The target was the UPF0303 protein SAMN05428996_0031 from Actinomycetes: MAPADPAPDPAPDPAPDPALHALVSELAAQEERLQFDRFDEDDAWALGCRLVDLARERDLPVVVDVRRGGQQLFHAALRGTTPDNDRWVERKVRVVERFGASSYLVGRRLAARGEVLDARAGVDPAQYATHGGAFPVRVRGVGVVGAVTVSGLPQAQDHALVVEAVQAHLDQRRG

The starting binder was a nanobody: QVQLQESGGGLVQAGGSLRLSCAASGNISLVFLMGWYRQAPGKEREFVAAISESKETYYADSVKGRFTISRDNAKNTVYLQMNSLKPEDTAVYYCASLYPEYWGQGTQVTVSS

Computed backbone of the complex, before any changes:
């Protein structure tokens, strides 16, 4: 089974869709709201396990990856995935590391401008995926220190699964 | 996984009002941005309004000041209050989740002059 990761980015469009602008605004607000007070190895373990539990309960063929400061703290490849999913993880993580925003938000911002990430911007497009599934680990007062990533579903669903897990993790810590 | 059910469409005279409702069911934890699109005969489907889980609202320019979107999170229901209706508002109105994308079946709104 070929990886079912993301739909192709749309071609440039001079007349942006107002719903796409609403989505971009909401994704930006989501990332501003979903910040950590700290992010240590125990957080990475708990978050990674939560994602695996959700995915197994729903029989989802995904790879889950959590990293901080260049260190892979959690990685699990579930039934139905291939090594290509690992390559998608790396490409999505590079977007978070380079742009400080989720791979979904970056992709939707480009689409809203009718743009694609390509070699003319000094970027090797083969090394990046501006598709949903990688979410920044942002620590209040510090900035982006890592990424939580899912690969294996349509891009909106990859992103949604990560966000669900991050939200639940943060809610549990607040009580 | 998410089902969307619209109601409240119908026939109304220009200047009148209608209220559309959209009830969401299923795995509603996946729905944080909901909204309305409309499609008039021979035209492309167009955005009307959206509302987030935190109740931030977004409107197409053509409906600002006339339409109000609201949300009851306890009932997982989104409402579109349409006032000062014009014949050009005639369309099938679709409820949508914008993330992940789910669509309702649509409800007809007809505004007579």

The site was helical, formed mainly by target residues P18 to R33 and A156 to E164, along with Y104 and R108. It offered small or nonpolar side chains such as A19, A22 and L23 beside the acidic E26. All structures and outcomes came from computation, not from experiment. Numbering ran sequentially along each chain, without an antibody scheme. Every substitution was in the binder and was compared with the working design, the best one so far.

The first design was Y58I/Y99W. In CDR2, Y58 lay against target A22, S25 and E26 and hydrogen-bonded to E26, while Y99 in CDR3 rested on target L23, Y104, H159 and A160. Given Y58I/Y99W, the model expected diminished binding. No reliable pose emerged. Isoleucine could not supply the tyrosine's hydrogen bond, and tryptophan may have been too bulky.

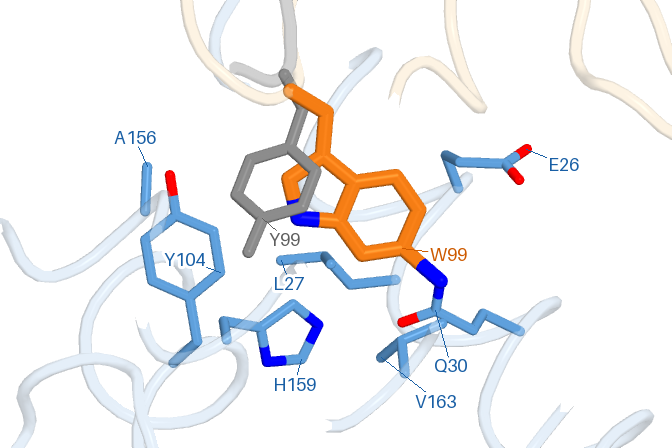
Y99W near target L27, Q30, Y104 and H159, with the old side chain gray, the new one orange and target residues blue. Only one of the repeated predictions is pictured each time, with dashes for its possible hydrogen bonds; some don't hold up in repeat predictions, and the text doesn't count them.

N27A/L33F altered CDR1, where N27 grazed target R58 and L33 sat against target A22, L23 and E26. The pair was predicted to render the binder far less potent than the working design. The complex could not be modelled with confidence, but a rigid ring may have overfilled the space that leucine occupied against the helix.

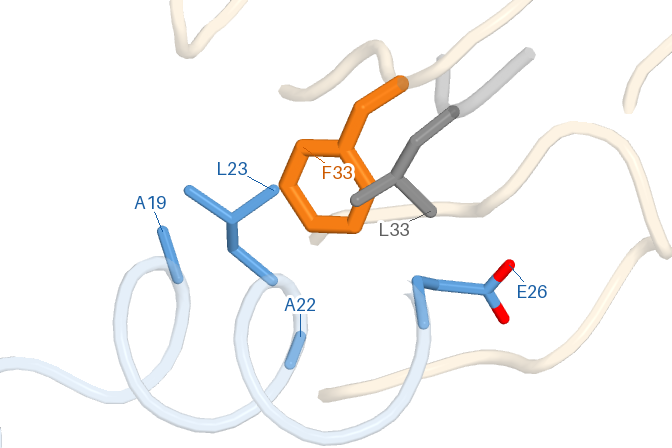
L33F beside target A19, A22, L23 and E26.

L33V/Y99Q replaced the same leucine, on target A22, L23 and E26, and the tyrosine on target L23, Y104, H159 and A160. Predicted binding by this variant trailed that of the working design, and its placement was uncertain. Valine shortened one side chain and glutamine removed the other's ring, so either could have cost nonpolar contact.

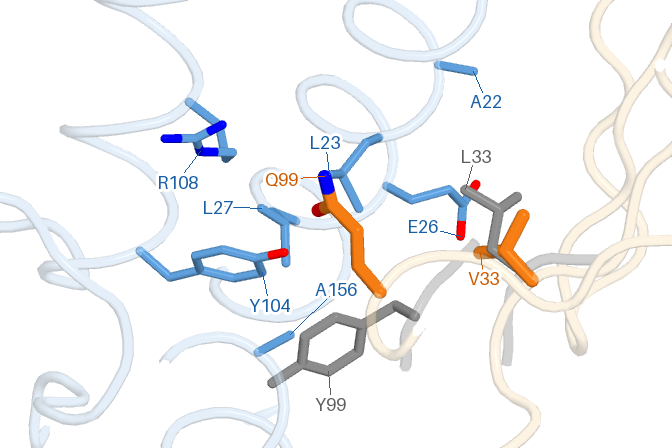
Y99Q/L33V laid onto the earlier design's pose, near target A22, L23, E26 and Y104.

L30K/L98F changed two peripheral leucines. L30 in CDR1 only brushed target A160 and E164, as L98 in CDR3 did target A19 and L23. In the model, L30K/L98F seemed to leave affinity lower. There was no dependable pose, and such light original contacts did not explain the loss.

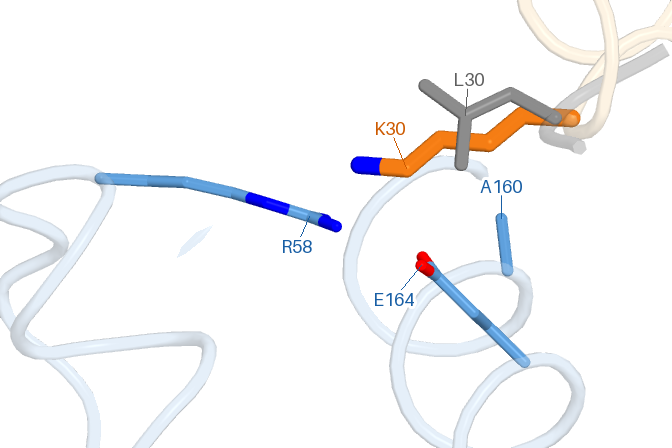
L30K near target R58, A160 and E164.

Y58N/Y99W again replaced the tyrosine bonded to target E26 and the one resting by target Y104 and H159. Versus the working design, it was predicted to bind far worse, and it found no convincing pose. It differed from Y58I/Y99W only at position 58, so its steeper fall suggested that a small polar side chain suited the surface around target A22 less than a nonpolar one.

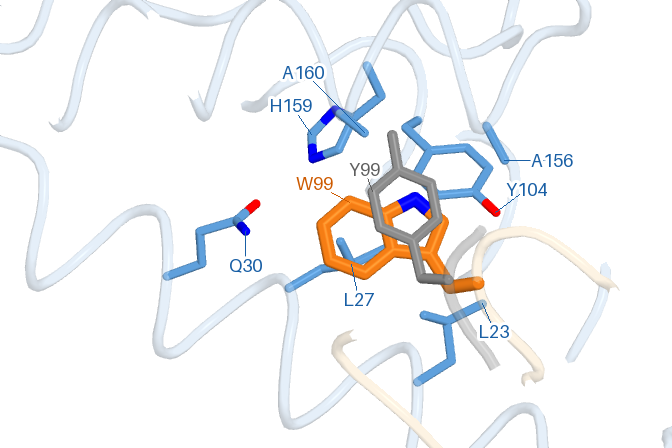
Y99W among target L23, L27, Y104, H159 and A160.

L98V/Y99L changed neighbors in CDR3, the leucine skimming target A19 and L23 and the tyrosine contacting L23, Y104, H159 and A160. With these substitutions, the model expected weaker binding. The binder could not be placed reliably. Both new residues were hydrophobic, hinting that hydrophobicity alone was not enough and that size or shape mattered.

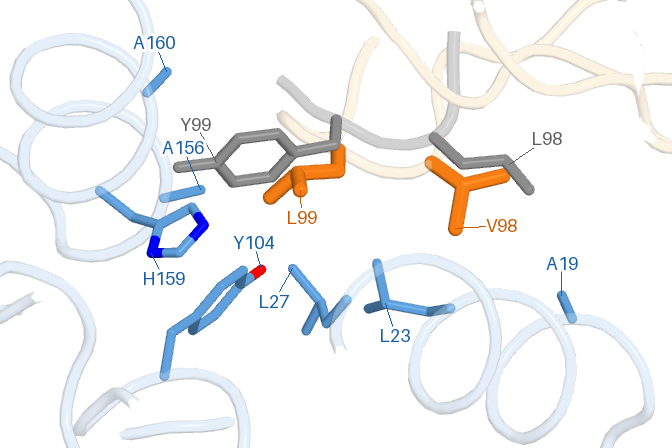
Y99L/L98V near target A19, L23, Y104 and H159.

F32H/Y99H put histidine in place of F32, which leaned on target E26 from CDR1, and of Y99, by target L23, Y104, H159 and A160. The computed effect was a far less potent binder, with no trustworthy pose. Histidine's smaller, more polar ring may have covered these surfaces poorly.

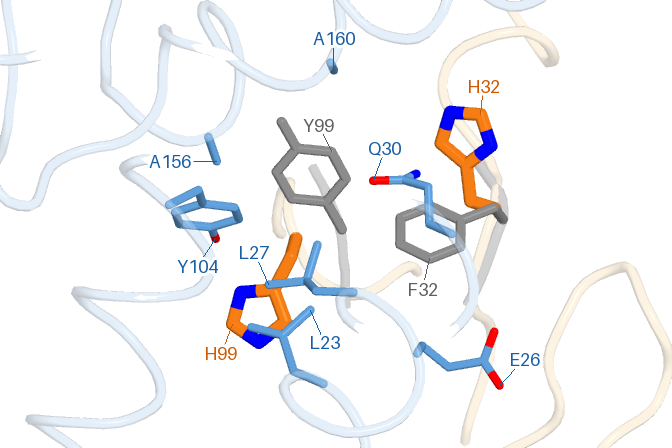
Y99H/F32H laid onto the earlier design's pose, near target L23, E26, L27 and Y104.

In S29A/E56R, the original S29 in CDR1 scarcely reached target E164, and E56 in CDR2 scarcely reached target E26. Predicted binding surpassed that of the working design, and this variant took its place. The binder's A29 made no steady contact, whereas R56 lay against target E26 and formed a salt bridge with it. Turning a like charge into an opposite one was the likely benefit, although E56R was never tested alone.

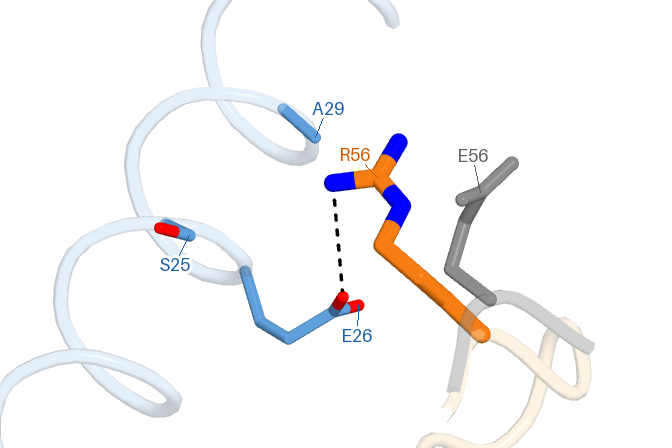
E56R beside target S25, E26 and A29.

On this new background, L33Y/Y58D replaced the leucine on target A22 and L23 and the tyrosine that covered A22 and S25 and bonded to E26. It appeared to leave the computed affinity much lower. No credible pose was found. Tyrosine may have crowded position 33, and aspartate would have brought a negative charge close to target E26.

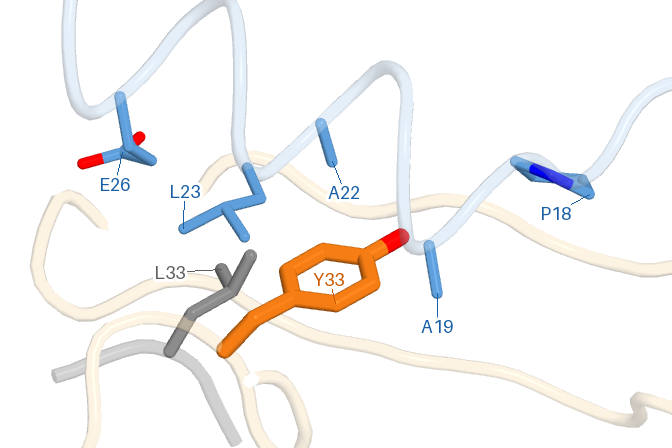
L33Y near target A19, A22, L23 and E26.

F32M/Y102I came next. F32 now contacted target L23, E26 and L27, while Y102 in CDR3 just brushed target Q157. Versus the working design, the variant was predicted to bind about equally well, and it was not kept. M32 retained target E26 and L27 but not L23, and I102 had no steady contact. Flexible, nonpolar methionine apparently did much of the ring's job.

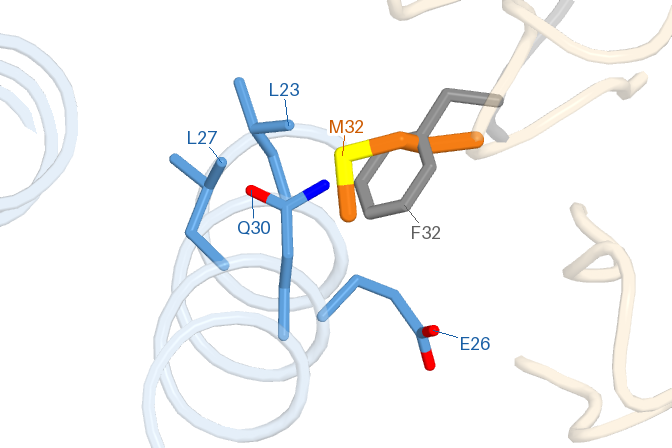
F32M among target L23, E26, L27 and Q30.

L30K/S52P changed L30, now resting on target Q157, and S52 in CDR2, which touched and hydrogen-bonded to target E26. Given this pair, the model expected reduced binding. K30 made no lasting contact, and P52 still touched E26 but lacked the hydrogen bond. The binder's S54 gained a bond to E26, which seemingly did not make up for these losses.

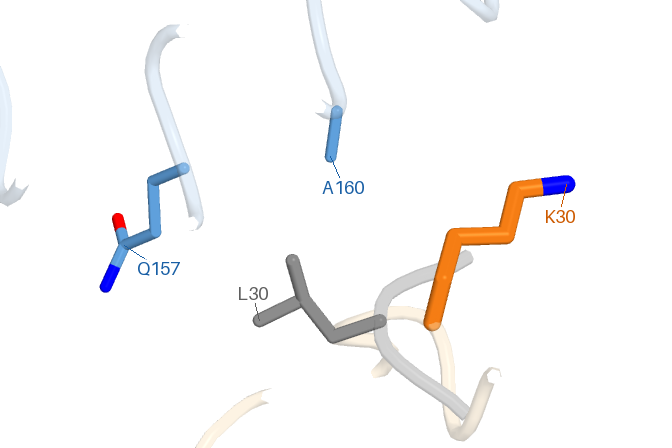
L30K near target Q157 and A160.

S54Q/P100I replaced S54 in CDR2, at the fringe of target E26, and P100 in CDR3, which sat on target A156. The modelled binder was more potent, and it became the working design. Q54 only grazed target R33, and I100 only grazed target A156, so the contacts did not account for the gain. Removing proline may have let CDR3 settle differently.

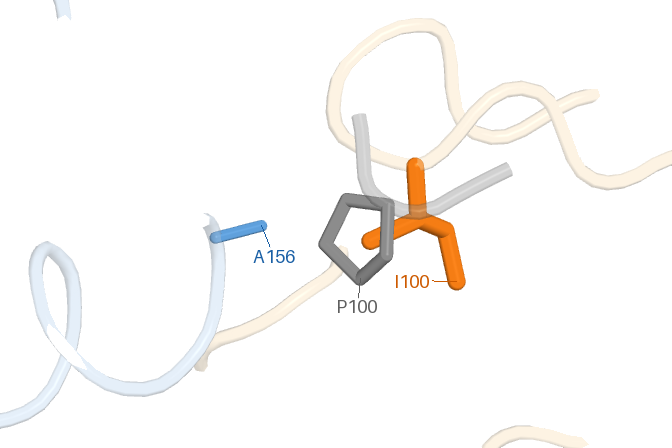
P100I beside target A156.

I28S/L98I changed I28 in CDR1, which had no steady target contact, and L98, now lying on target A19. Its predicted binding exceeded that of the working design, and both substitutions were carried forward. S28 likewise stayed clear of the target, I98 kept the contact with A19, and the binder's F32 newly reached target Q30. A small adjustment of the loops may have helped, but neither substitution could be credited alone.

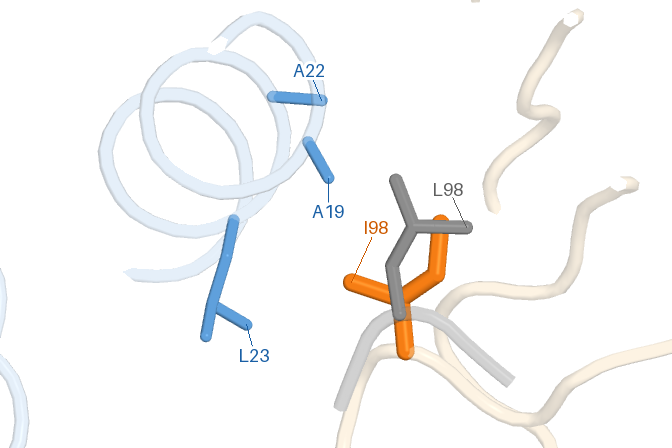
L98I near target A19, A22 and L23.

S52Y/Y99F altered the serine bonded to target E26 and the CDR3 tyrosine. By now Y99 rested on target L27, H159 and A160, hydrogen-bonded to Q30 and made a backbone hydrogen bond with Y104. The pair seemed to leave predicted affinity far lower, and the pose was unreliable. Phenylalanine lacked the hydroxyl that probably engaged Q30, while tyrosine may have been too large for position 52.

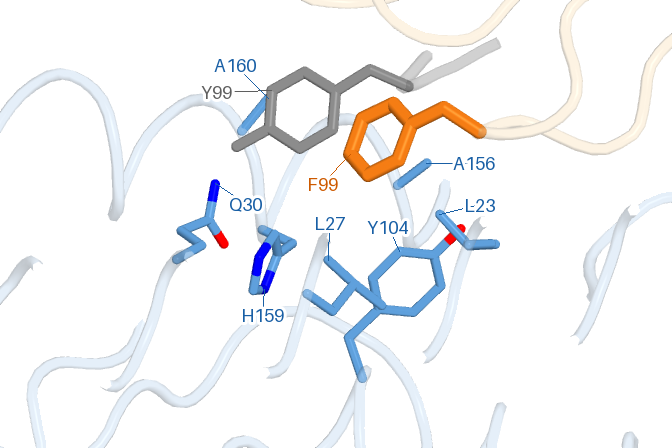
Y99F among target L27, Q30, Y104, H159 and A160.

S52Q/Y99N replaced the same two residues, with their bonds to target E26, Q30 and Y104. Versus the working design, it was expected to bind far worse. Q52 touched target E26 without hydrogen bonding, and N99 kept only the backbone bond to Y104. The binder's I98 also left target A19. New contacts from binder N27 to target E164 and binder A29 to target V163 apparently could not offset the lost ring and side-chain bonds.

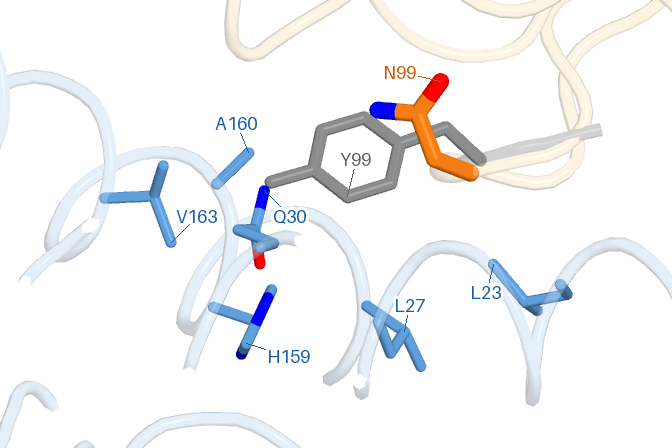
Y99N near target L27, Q30, H159 and A160.

The best design overall combined I28S/S29A/S54Q/E56R/L98I/P100I. It was predicted to bind far better than the starting nanobody, with a confidently modelled interface: QVQLQESGGGLVQAGGSLRLSCAASGNSALVFLMGWYRQAPGKEREFVAAISEQKRTYYADSVKGRFTISRDNAKNTVYLQMNSLKPEDTAVYYCASIYIEYWGQGTQVTVSS

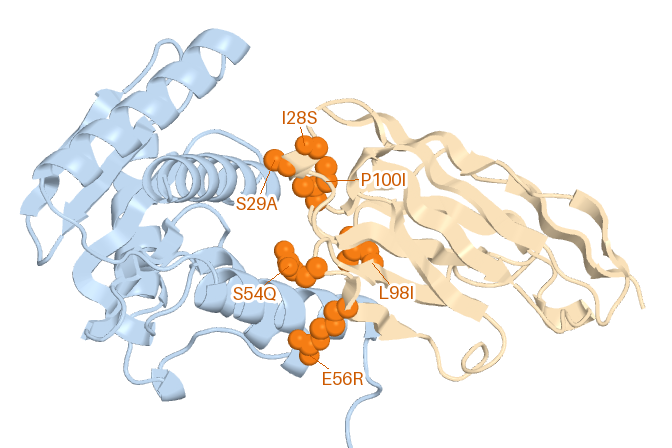
The final complex, with the target pale blue, the binder pale orange and side chains that differ from the start as orange spheres.

The predictions favored a binder that surrounded target E26 with complementary groups: a small hydrogen-bonding serine at 52, a positive arginine at 56 and a tyrosine at 58 that also covered target A22 and S25. They favored tyrosine at 99, with its ring against target L27, H159 and A160 and hydrogen bonds to Q30 and Y104. Every design that replaced S52, Y58, Y99 or L33 fared worse, though each carried a second substitution.

Along the target helix from P18 to Q30, the preferred side chains were largely nonpolar: leucine at 33, phenylalanine or methionine at 32, and isoleucine at 98, with framework Y37 and F47 also meeting target A19. At the edges of the final model, binder I100 rested on target A156, binder N27 and A29 met target E164, and binder E101 formed a salt bridge with target R108. The predictions argued against acidic residues near target E26, aromatic rings at 33, bulkier residues or proline at 52, lysine at 30 and any of the tested replacements for Y99.